User: The target is an adenylate/guanylate cyclase domain-containing protein from Burkholderiales.

Target sequence: MDKRSAVVINGKSVSIEWTRSAERALVDRSRPLVVELELYFSCLVKKFVRFHDEPAGRAAVGVGDKLMLCFRSVTSTACTMEVAERLGRQPETELDTAASKQFAPKRVRLNFRGGRWQGEFWM

Starting nanobody, numbered sequentially like the target: QVQLQESGGGLVQAGGSLRLSCAASGSISSDDFAGWYRQAPGKQREFVAISHDGLTLYAGSVKGRFTISRDNAKNTVYLQMNSLEPEDTAVYYCNVFRGDRNYWGQGTQVTVSA

Here is the predicted structure of the unmutated complex.
């Protein structure tokens, strides 16, 4: 059975779930895992999930002692359809508007498999 | 599958207004991202306005001049464009993001003359 919690991001309740394998991996960490949820608007809409060992200035909220979550809306002036679909990397800038600060994911799901973190989120 | 058809493009003088419409083949829910993008000759496609869950987001270059709205009963998304400038000249595309996929219309040309 997956583990569940909820946090507040941008004034909205966010449901977060993770697998038993993710739970075991979190327990073994000396620092919280930081999960960055990125909503990308440029030449298309795309979602990215990135994993970090430290907050590094990101506005992250704690989910217990071993997990932190942050959400960003971003854009890029360098978007091409091929790059955005295949590589998921491109120069990014923050969408720092009143409207973008009101977006939040509704659900987040994490797994740990084959030595790697995996994540998805839904808006 | 979502099929999208834009209309309302045309030629307008600077300072003028146009209203674009996008008819969707089926329902557009509040969970969908529905919006407008544009592509000028020789440039990359860029977002213009996006609607999601009762919230709207605008590109900085159009904020205060353009307004996105929806009529969910008619499965239609609108873009009201006011105070048009020559730099707004582009093909405008309707977009829906659903199920991690982007769906696009064929585009409608907007040309703003000085």
């Amino acid at each position: 059975m997956d583990k569940r919690s909820a946090v507040v991001i941008n004034g909205k309740s966010v449901s977060i779930e993770w697998t038993r394998s993710a739970e075991r991996a979190l327990v073994d960490r000396s620092r919280p895992l930081v999960v960055e949820l990125e909503l990308y608007f440029s030449c298309l809409v795309k979602k990215f999930v990135r994993f970090h060992d430290e907050p590094a200035g990101r506005a992250a909220v704690g989910v217990g002692d071993k997990l932190m979550l942050c959400f960003r809306s971003v854009t890029s002036t360098a978007c091409t359809m091929e790059v955005a679909e295949r590589l998921g990397r491109q120069p990014e800038t923050e969408l720092d508007t009143a409207a973008s600060k009101q977006f939040a994911p509704k659900r987040v799901r994490l797994n740990f498999r084959g030595g790697r973190w995996q994540g998805e989120f839904w808006m | 599958q979502v099929q999208l058809q834009e209309s309302g493009g045309g030629l307008v003088q600077a300072g003028g207004s146009l209203r674009l419409s996008c008819a969707a083949s089926g329902s557009i829910s509040s969970d969908d991202f529905a919006g407008w993008y544009r592509q000028a000759p020789g440039k990359q496609r860029e977002f213009v306005a996006i609607s999601h869950d009762g919230l709207t987001l605008y590109a900085g270059s159009v904020k205060g001049r353009f307004t996105i709205s929806r009529d969910n009963a008619k499965n239609t998304v609108y873009l009201q464009m006011n105070s048009l400038e020559p730099e707004d000249t582009a093909v405008y595309y309707c977009n829906v993001f659903r199920g991690d996929r982007n769906y696009w219309g064929q585009g409608t040309q907007v040309t703003v003359s000085a």

Model: All structures and binding effects here are computed by a model, not measured.

User: What does D31E/F33Y/L57N do to the nanobody? In CDR1, Asp31 forms a salt bridge with target Lys106, and Phe33 contacts target Leu39, Phe41 and Met123. In CDR2, Leu57 rests against target Phe41.

Model: The mutant comes out far behind the starting design in the prediction. Glu31 keeps the bridge and Tyr33 adds target Phe103, but Asn57 leaves Phe41 for target Leu95 and Ala99. Binder Asp53 also loses its bridge to Lys106. A polar residue at 57 may suit this hydrophobic patch poorly.

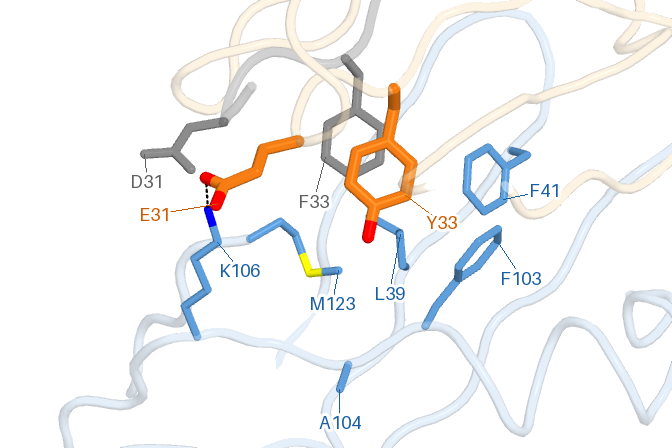
F33Y and D31E near target Phe41, Phe103 and Lys106, with old side chains gray, new ones orange and target residues blue. Throughout, dashed lines are the polar contacts of just the one model drawn; the discussion ignores those that don't recur across predictions.

User: What about F33V/L55E/T56I? Phe33 lies on that hydrophobic patch, while in CDR2 Leu55 contacts target Gln102 and Phe103, and Thr56 grazes target Ala99.

Model: This is predicted to strengthen binding and becomes the incumbent. Glu55 adds a salt bridge to target Lys12, Val33 retains only target Met123, and Ile56 stays peripheral. Binder Ser30 and Asp53 gain hydrogen bonds to target Lys106 and Lys12, respectively. Better engagement of these lysines may help, though no mutation can be credited alone.

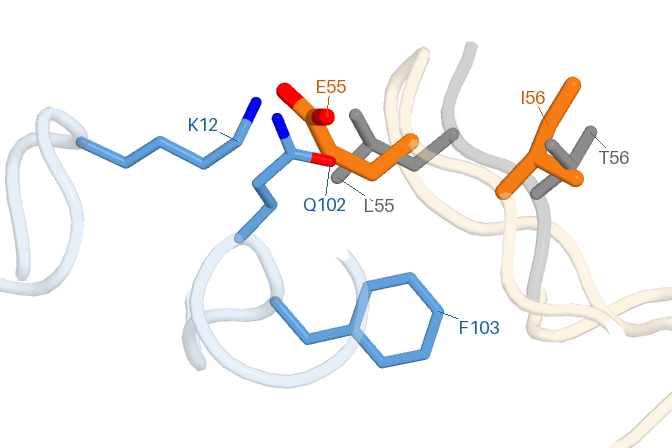
L55E and T56I beside target Lys12, Gln102 and Phe103.

User: How does D31V/E55K/F97H compare? Asp31 and Glu55 pair with target Lys106 and Lys12, and CDR3's Phe97 lies along target Val45, Lys46 and Lys47.

Model: It is much less likely to bind, by the model. Both salt bridges disappear, while His97 keeps Val45 and Lys47. Removing acids and adding a lysine probably clashes with this positively charged surface.

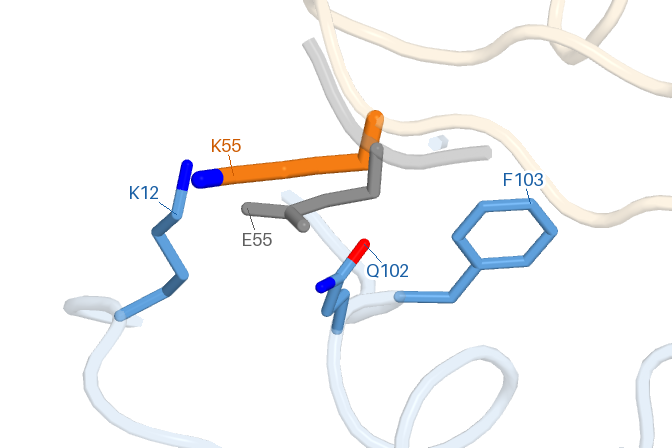
E55K with target Lys12, Gln102 and Phe103.

User: And I50F/L57M/N102L? Ile50 and Leu57 in CDR2 both touch target Phe41 and Phe103, and Asn102 in CDR3 hydrogen-bonds to the backbone of target Val45.

Model: Affinity is expected to fall sharply. The pose shifts, with Phe50 keeping only Phe103, Met57 moving to target Leu95, and Leu102 meeting target Cys43 and Leu44. Leucine's side chain cannot hydrogen-bond, which may matter alongside the altered packing around Phe41.

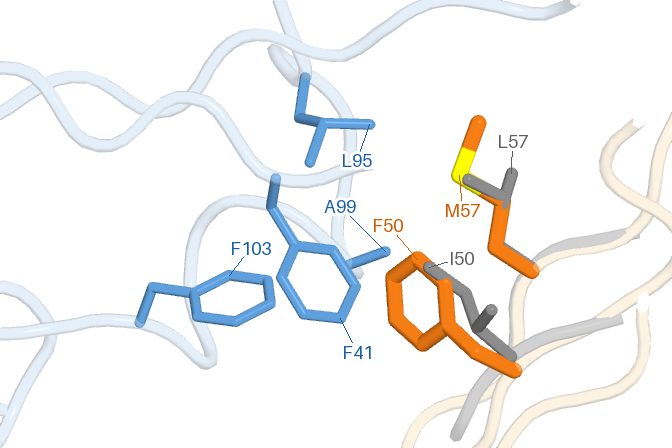
L57M and I50F near target Phe41, Leu95 and Phe103, with the old binder laid onto the new pose.

User: What happens with D31F/V33M/N102S? The old residues meet target Lys106, Met123 and Val45, respectively.

Model: Predicted binding weakens greatly. The model cannot place the mutant reliably, so no contacts explain it, though Phe31 could not supply the salt bridge.

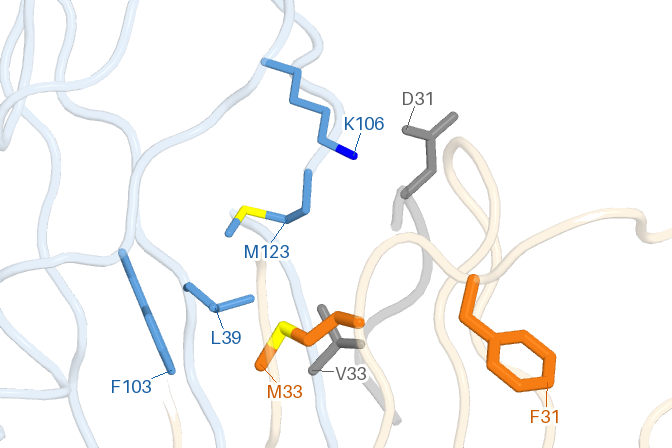
V33M and D31F near target Phe103, Lys106 and Met123.

User: Consider V33D/D53E/L57F. Val33 touches target Met123, CDR2's Asp53 bridges target Lys12 and Lys106, and Leu57 nestles among target Phe41, Ala99, Ser100 and Phe103.

Model: It falls far behind in the prediction, without a trustworthy pose. A charge at 33 or a bulky ring at 57 might fit the hydrophobic patch badly, but that is conjecture.

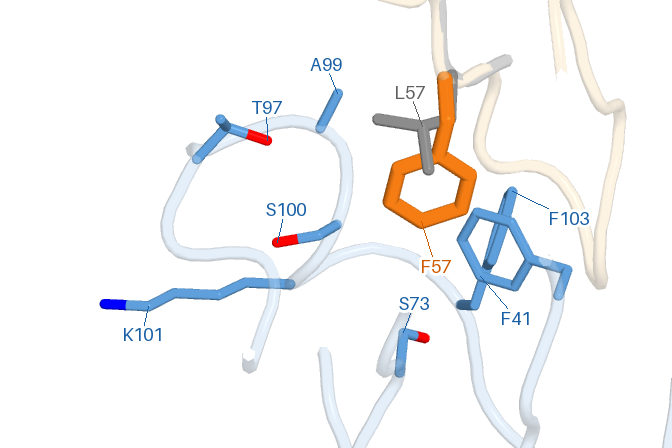
L57F near target Phe41, Ala99 and Phe103, with the mutant laid onto the earlier design's pose.

User: What of D53R/G99N/N102Q? Asp53 pairs with those lysines, CDR3's Gly99 hydrogen-bonds through its backbone to target Lys47, and Asn102 bonds to target Val45.

Model: These mutations are expected to reduce affinity greatly. Gln102 preserves its bond, but Asn99 makes no lasting contact, and Arg53 trades both salt bridges for a hydrogen bond to the backbone of target Ala104. Charge reversal beside the lysines is a plausible cause.

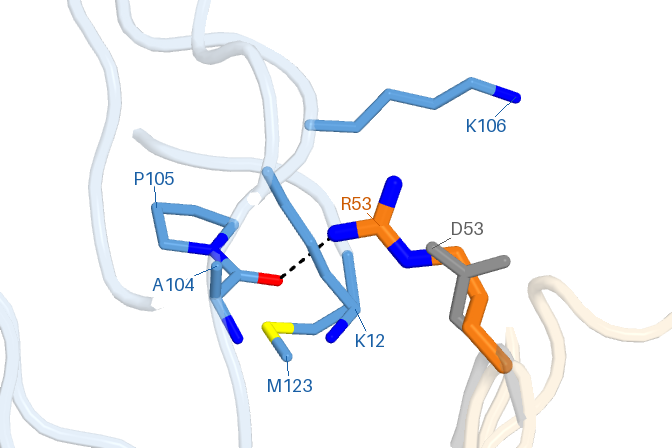
D53R among target Lys12, Ala104 and Lys106.

User: How about S30G/I56Y/L57P? Ser30 in CDR1 hydrogen-bonds to target Lys106, Ile56 skims target Ala99 and Phe103, and Leu57 contacts target Phe41 and its surroundings.

Model: The mutant is less likely to bind, by the model. Gly30 loses the hydrogen bonds, Tyr56 stays marginal, and Pro57 swaps Phe41 for target Leu95. The losses at 30 and 57 could each contribute.

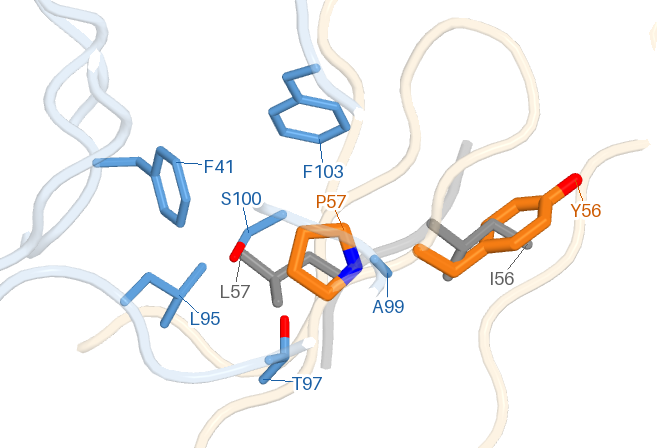
L57P and I56Y near target Phe41, Leu95, Ala99 and Phe103.

User: And S30D/F97W/N102M? Ser30 bonds to target Lys106, while Phe97 and Asn102 sit against the target strand carrying Val45.

Model: Binding is predicted to be far weaker. No dependable structure emerges to show why. Tryptophan might crowd the strand, and methionine lacks asparagine's hydrogen-bonding amide.

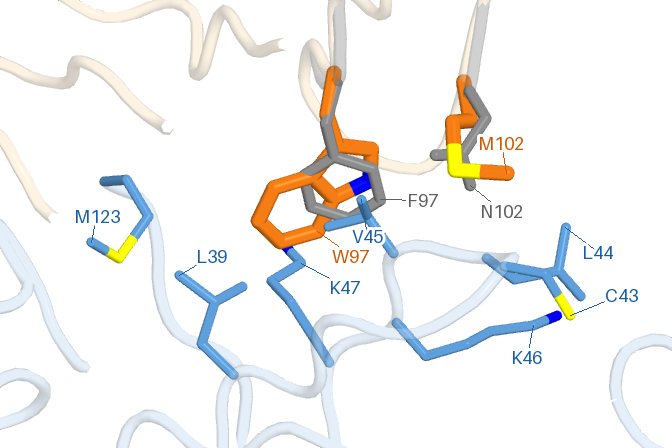
F97W and N102M beside target Leu44, Val45 and Lys47.

User: What does H52Y/D53S/N95H do? CDR2's His52 contacts target Phe103 and bonds to target Met123's backbone. Asp53 bridges target Lys12 and Lys106, and CDR3's Asn95 brushes target Val45.

Model: The prediction puts it far behind the incumbent. Tyr52 retains the packing without the hydrogen bond, His95 settles against Val45, and Ser53 disengages. The lost polar interactions probably outweigh the added contact.

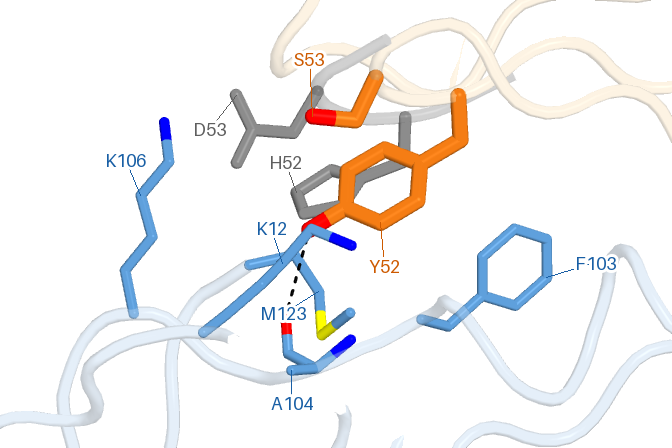
H52Y and D53S with target Lys12, Phe103, Lys106 and Met123.

User: Take D31S/I56M/F97S. Asp31 pairs with target Lys106, Ile56 hardly reaches the target, and Phe97 spans target Val45 to Lys47.

Model: A large drop in affinity is expected. Ser31 gives up the salt bridge, Met56 remains peripheral, and Ser97 reaches only Val45. Serine seems to offer too little charge at 31 and too little nonpolar surface at 97.

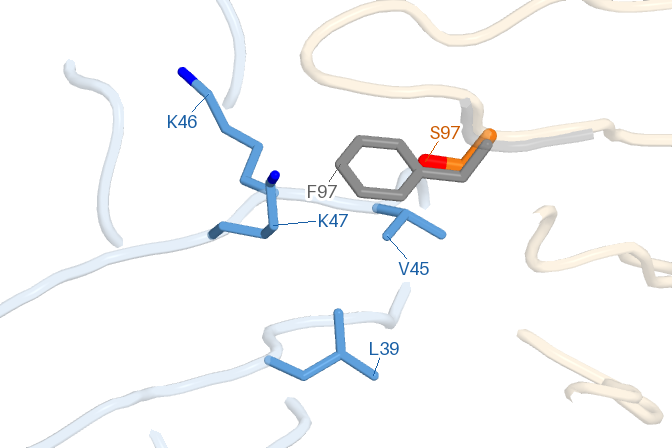
F97S beside target Val45, Lys46 and Lys47.

User: What about H52F/E55G/F97L? His52 meets target Phe103 and Met123, Glu55 pairs with target Lys12, and Phe97 covers target Val45 to Lys47.

Model: This mutant is more likely to bind, by the model, and becomes the incumbent. Phe52 loses histidine's hydrogen bond but adds target Phe41. Leu97 keeps Val45 and Lys47, while Gly55 gives up its salt bridge, which appears dispensable here. Binder Asp31 gains a bridge to target Arg107 and contact with target Trp122. Those additions and fuller aromatic packing may explain the gain, but the mutations' separate effects are unknown.

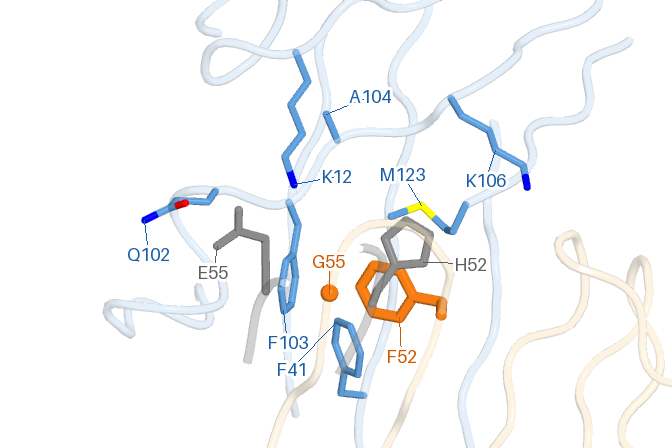
H52F and E55G near target Lys12, Phe41, Phe103 and Met123.

User: How does L97F/D100Q/N102K fare? In CDR3, Leu97 touches target Val45 and Lys47, Asp100 grazes that lysine, and Asn102 contacts target Leu44 and bonds to Val45.

Model: It is predicted to weaken binding severely, and its placement is uncertain. Phe97 is tolerated in earlier incumbents, so I suspect the more positive charge near Lys47 or the loss of Asn102.

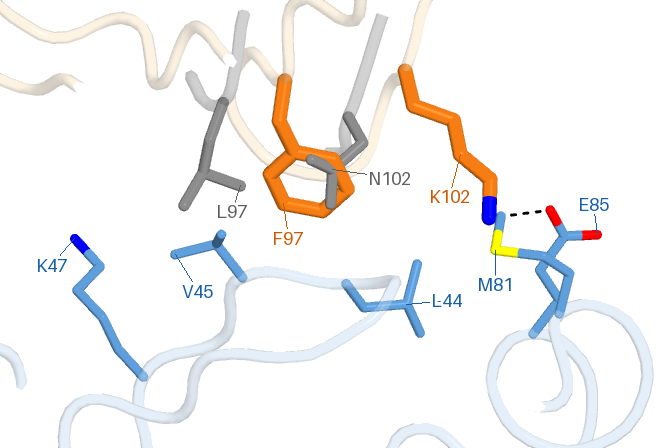
N102K and L97F near target Leu44, Val45 and Lys47.

User: And S30D/D53K/D100E? Ser30's backbone bonds to target Lys106, Asp53 bridges that lysine and shares a backbone hydrogen bond with target Met123, and Asp100 skims target Lys47.

Model: This lands far behind in the prediction, with no reliable pose to inspect. Repulsion between Lys53 and the target's lysines would be consistent with the mutant containing D53R.

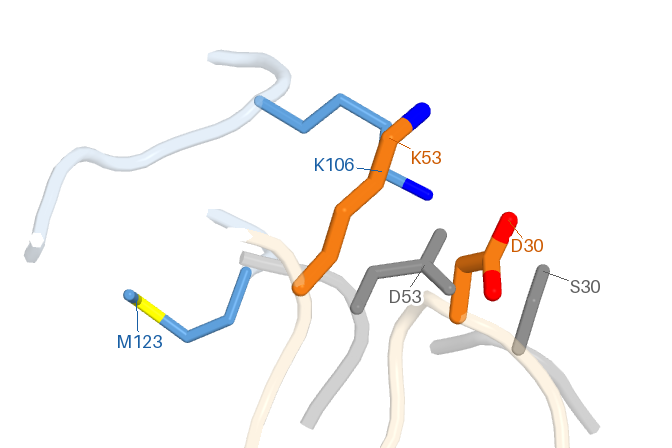
D53K and S30D with target Lys106 and Met123.

User: What follows from D31N/I56L/L57G? Asp31 bridges target Lys106 and Arg107, Ile56 lies at the rim, and Leu57 contacts target Phe41, Leu95 and Phe103.

Model: Expected affinity drops steeply. Asn31 manages only a hydrogen bond to Lys106, Leu56 stays at the rim, and Gly57 just brushes Phe103. Losing both the charge and the leucine's packing is the likely cost.

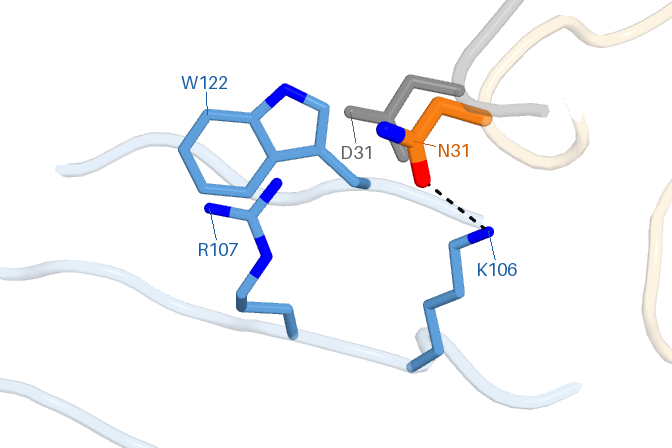
D31N beside target Lys106, Arg107 and Trp122.

User: What about G54M/I56M/G99Y? The backbones of Gly54 in CDR2 and Gly99 bond to target Lys12 and Lys47, respectively, and Ile56 grazes target Ala99 and Phe103.

Model: By the model, it is much less likely to bind. Both hydrogen bonds vanish. Met54 scarcely reaches the target, Met56 has no stable contact, and Tyr99 meets target Glu120. Glycine may permit the loop shapes those bonds need.

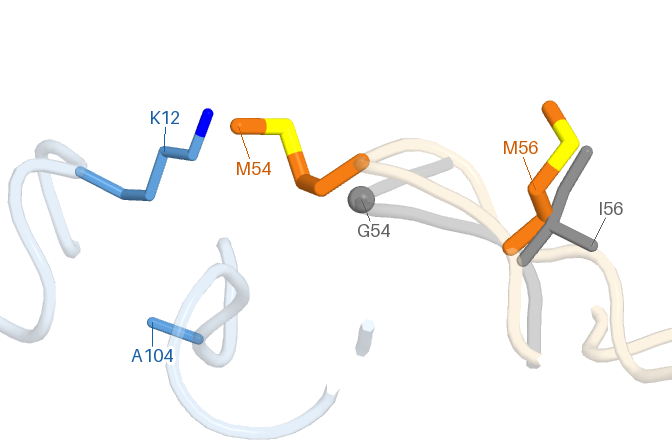
G54M and I56M near target Lys12 and Ala104.

User: And F52E/L97I/D100S? Phe52 sits among target Phe41, Phe103 and Met123, Leu97 contacts target Val45 and Lys47, and Asp100 lightly touches that lysine.

Model: The prediction is for far weaker binding. No credible pose shows why, though placing glutamate in a hydrophobic cluster is probably costly.

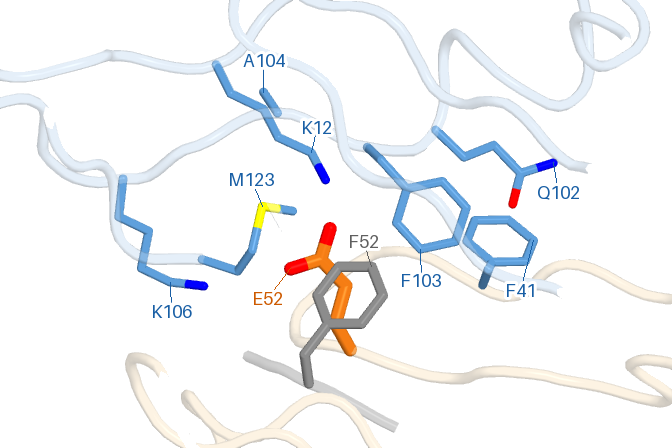
F52E among target Phe41, Phe103 and Met123.

User: Which design comes out best overall, and what does this target want?

Model: The best predicted binder carries F33V/H52F/L55G/T56I/F97L relative to the start, and its interface is modelled with confidence.

Its sequence: QVQLQESGGGLVQAGGSLRLSCAASGSISSDDVAGWYRQAPGKQREFVAISFDGGILYAGSVKGRFTISRDNAKNTVYLQMNSLEPEDTAVYYCNVLRGDRNYWGQGTQVTVSA

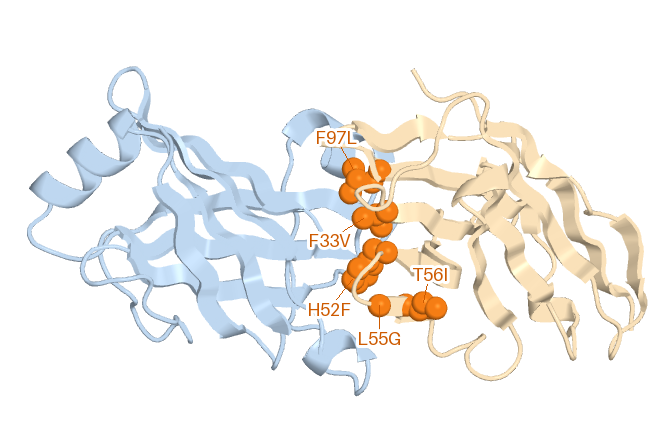
The whole final complex, with the target pale blue, the binder pale orange and side chains that differ from the start as orange spheres.

Because mutations come in groups, preferences at single positions are inferences. The predictions favor hydrophobic side chains around target Phe41 and Phe103, supplied by binder Ile50, Phe52 and Leu57. Beside them, they favor aspartates at binder 31 and 53 facing target Lys106, with Asp31 also reaching target Arg107.

Along the target's Val45 to Lys47 strand, they favor a nonpolar residue such as leucine at binder 97 and a hydrogen-bonding asparagine at 102. Binder Gly54 and Gly99 offer their backbones to target lysines. The nanobody's framework residues Tyr37, Phe47 and Trp104 cover target Phe41 to Leu44, though no mutant tests them.

The predictions argue against removing or reversing the charges at binder 31 and 53, putting acids at 33 or 52, replacing Leu57, or enlarging the glycines at 54 and 99.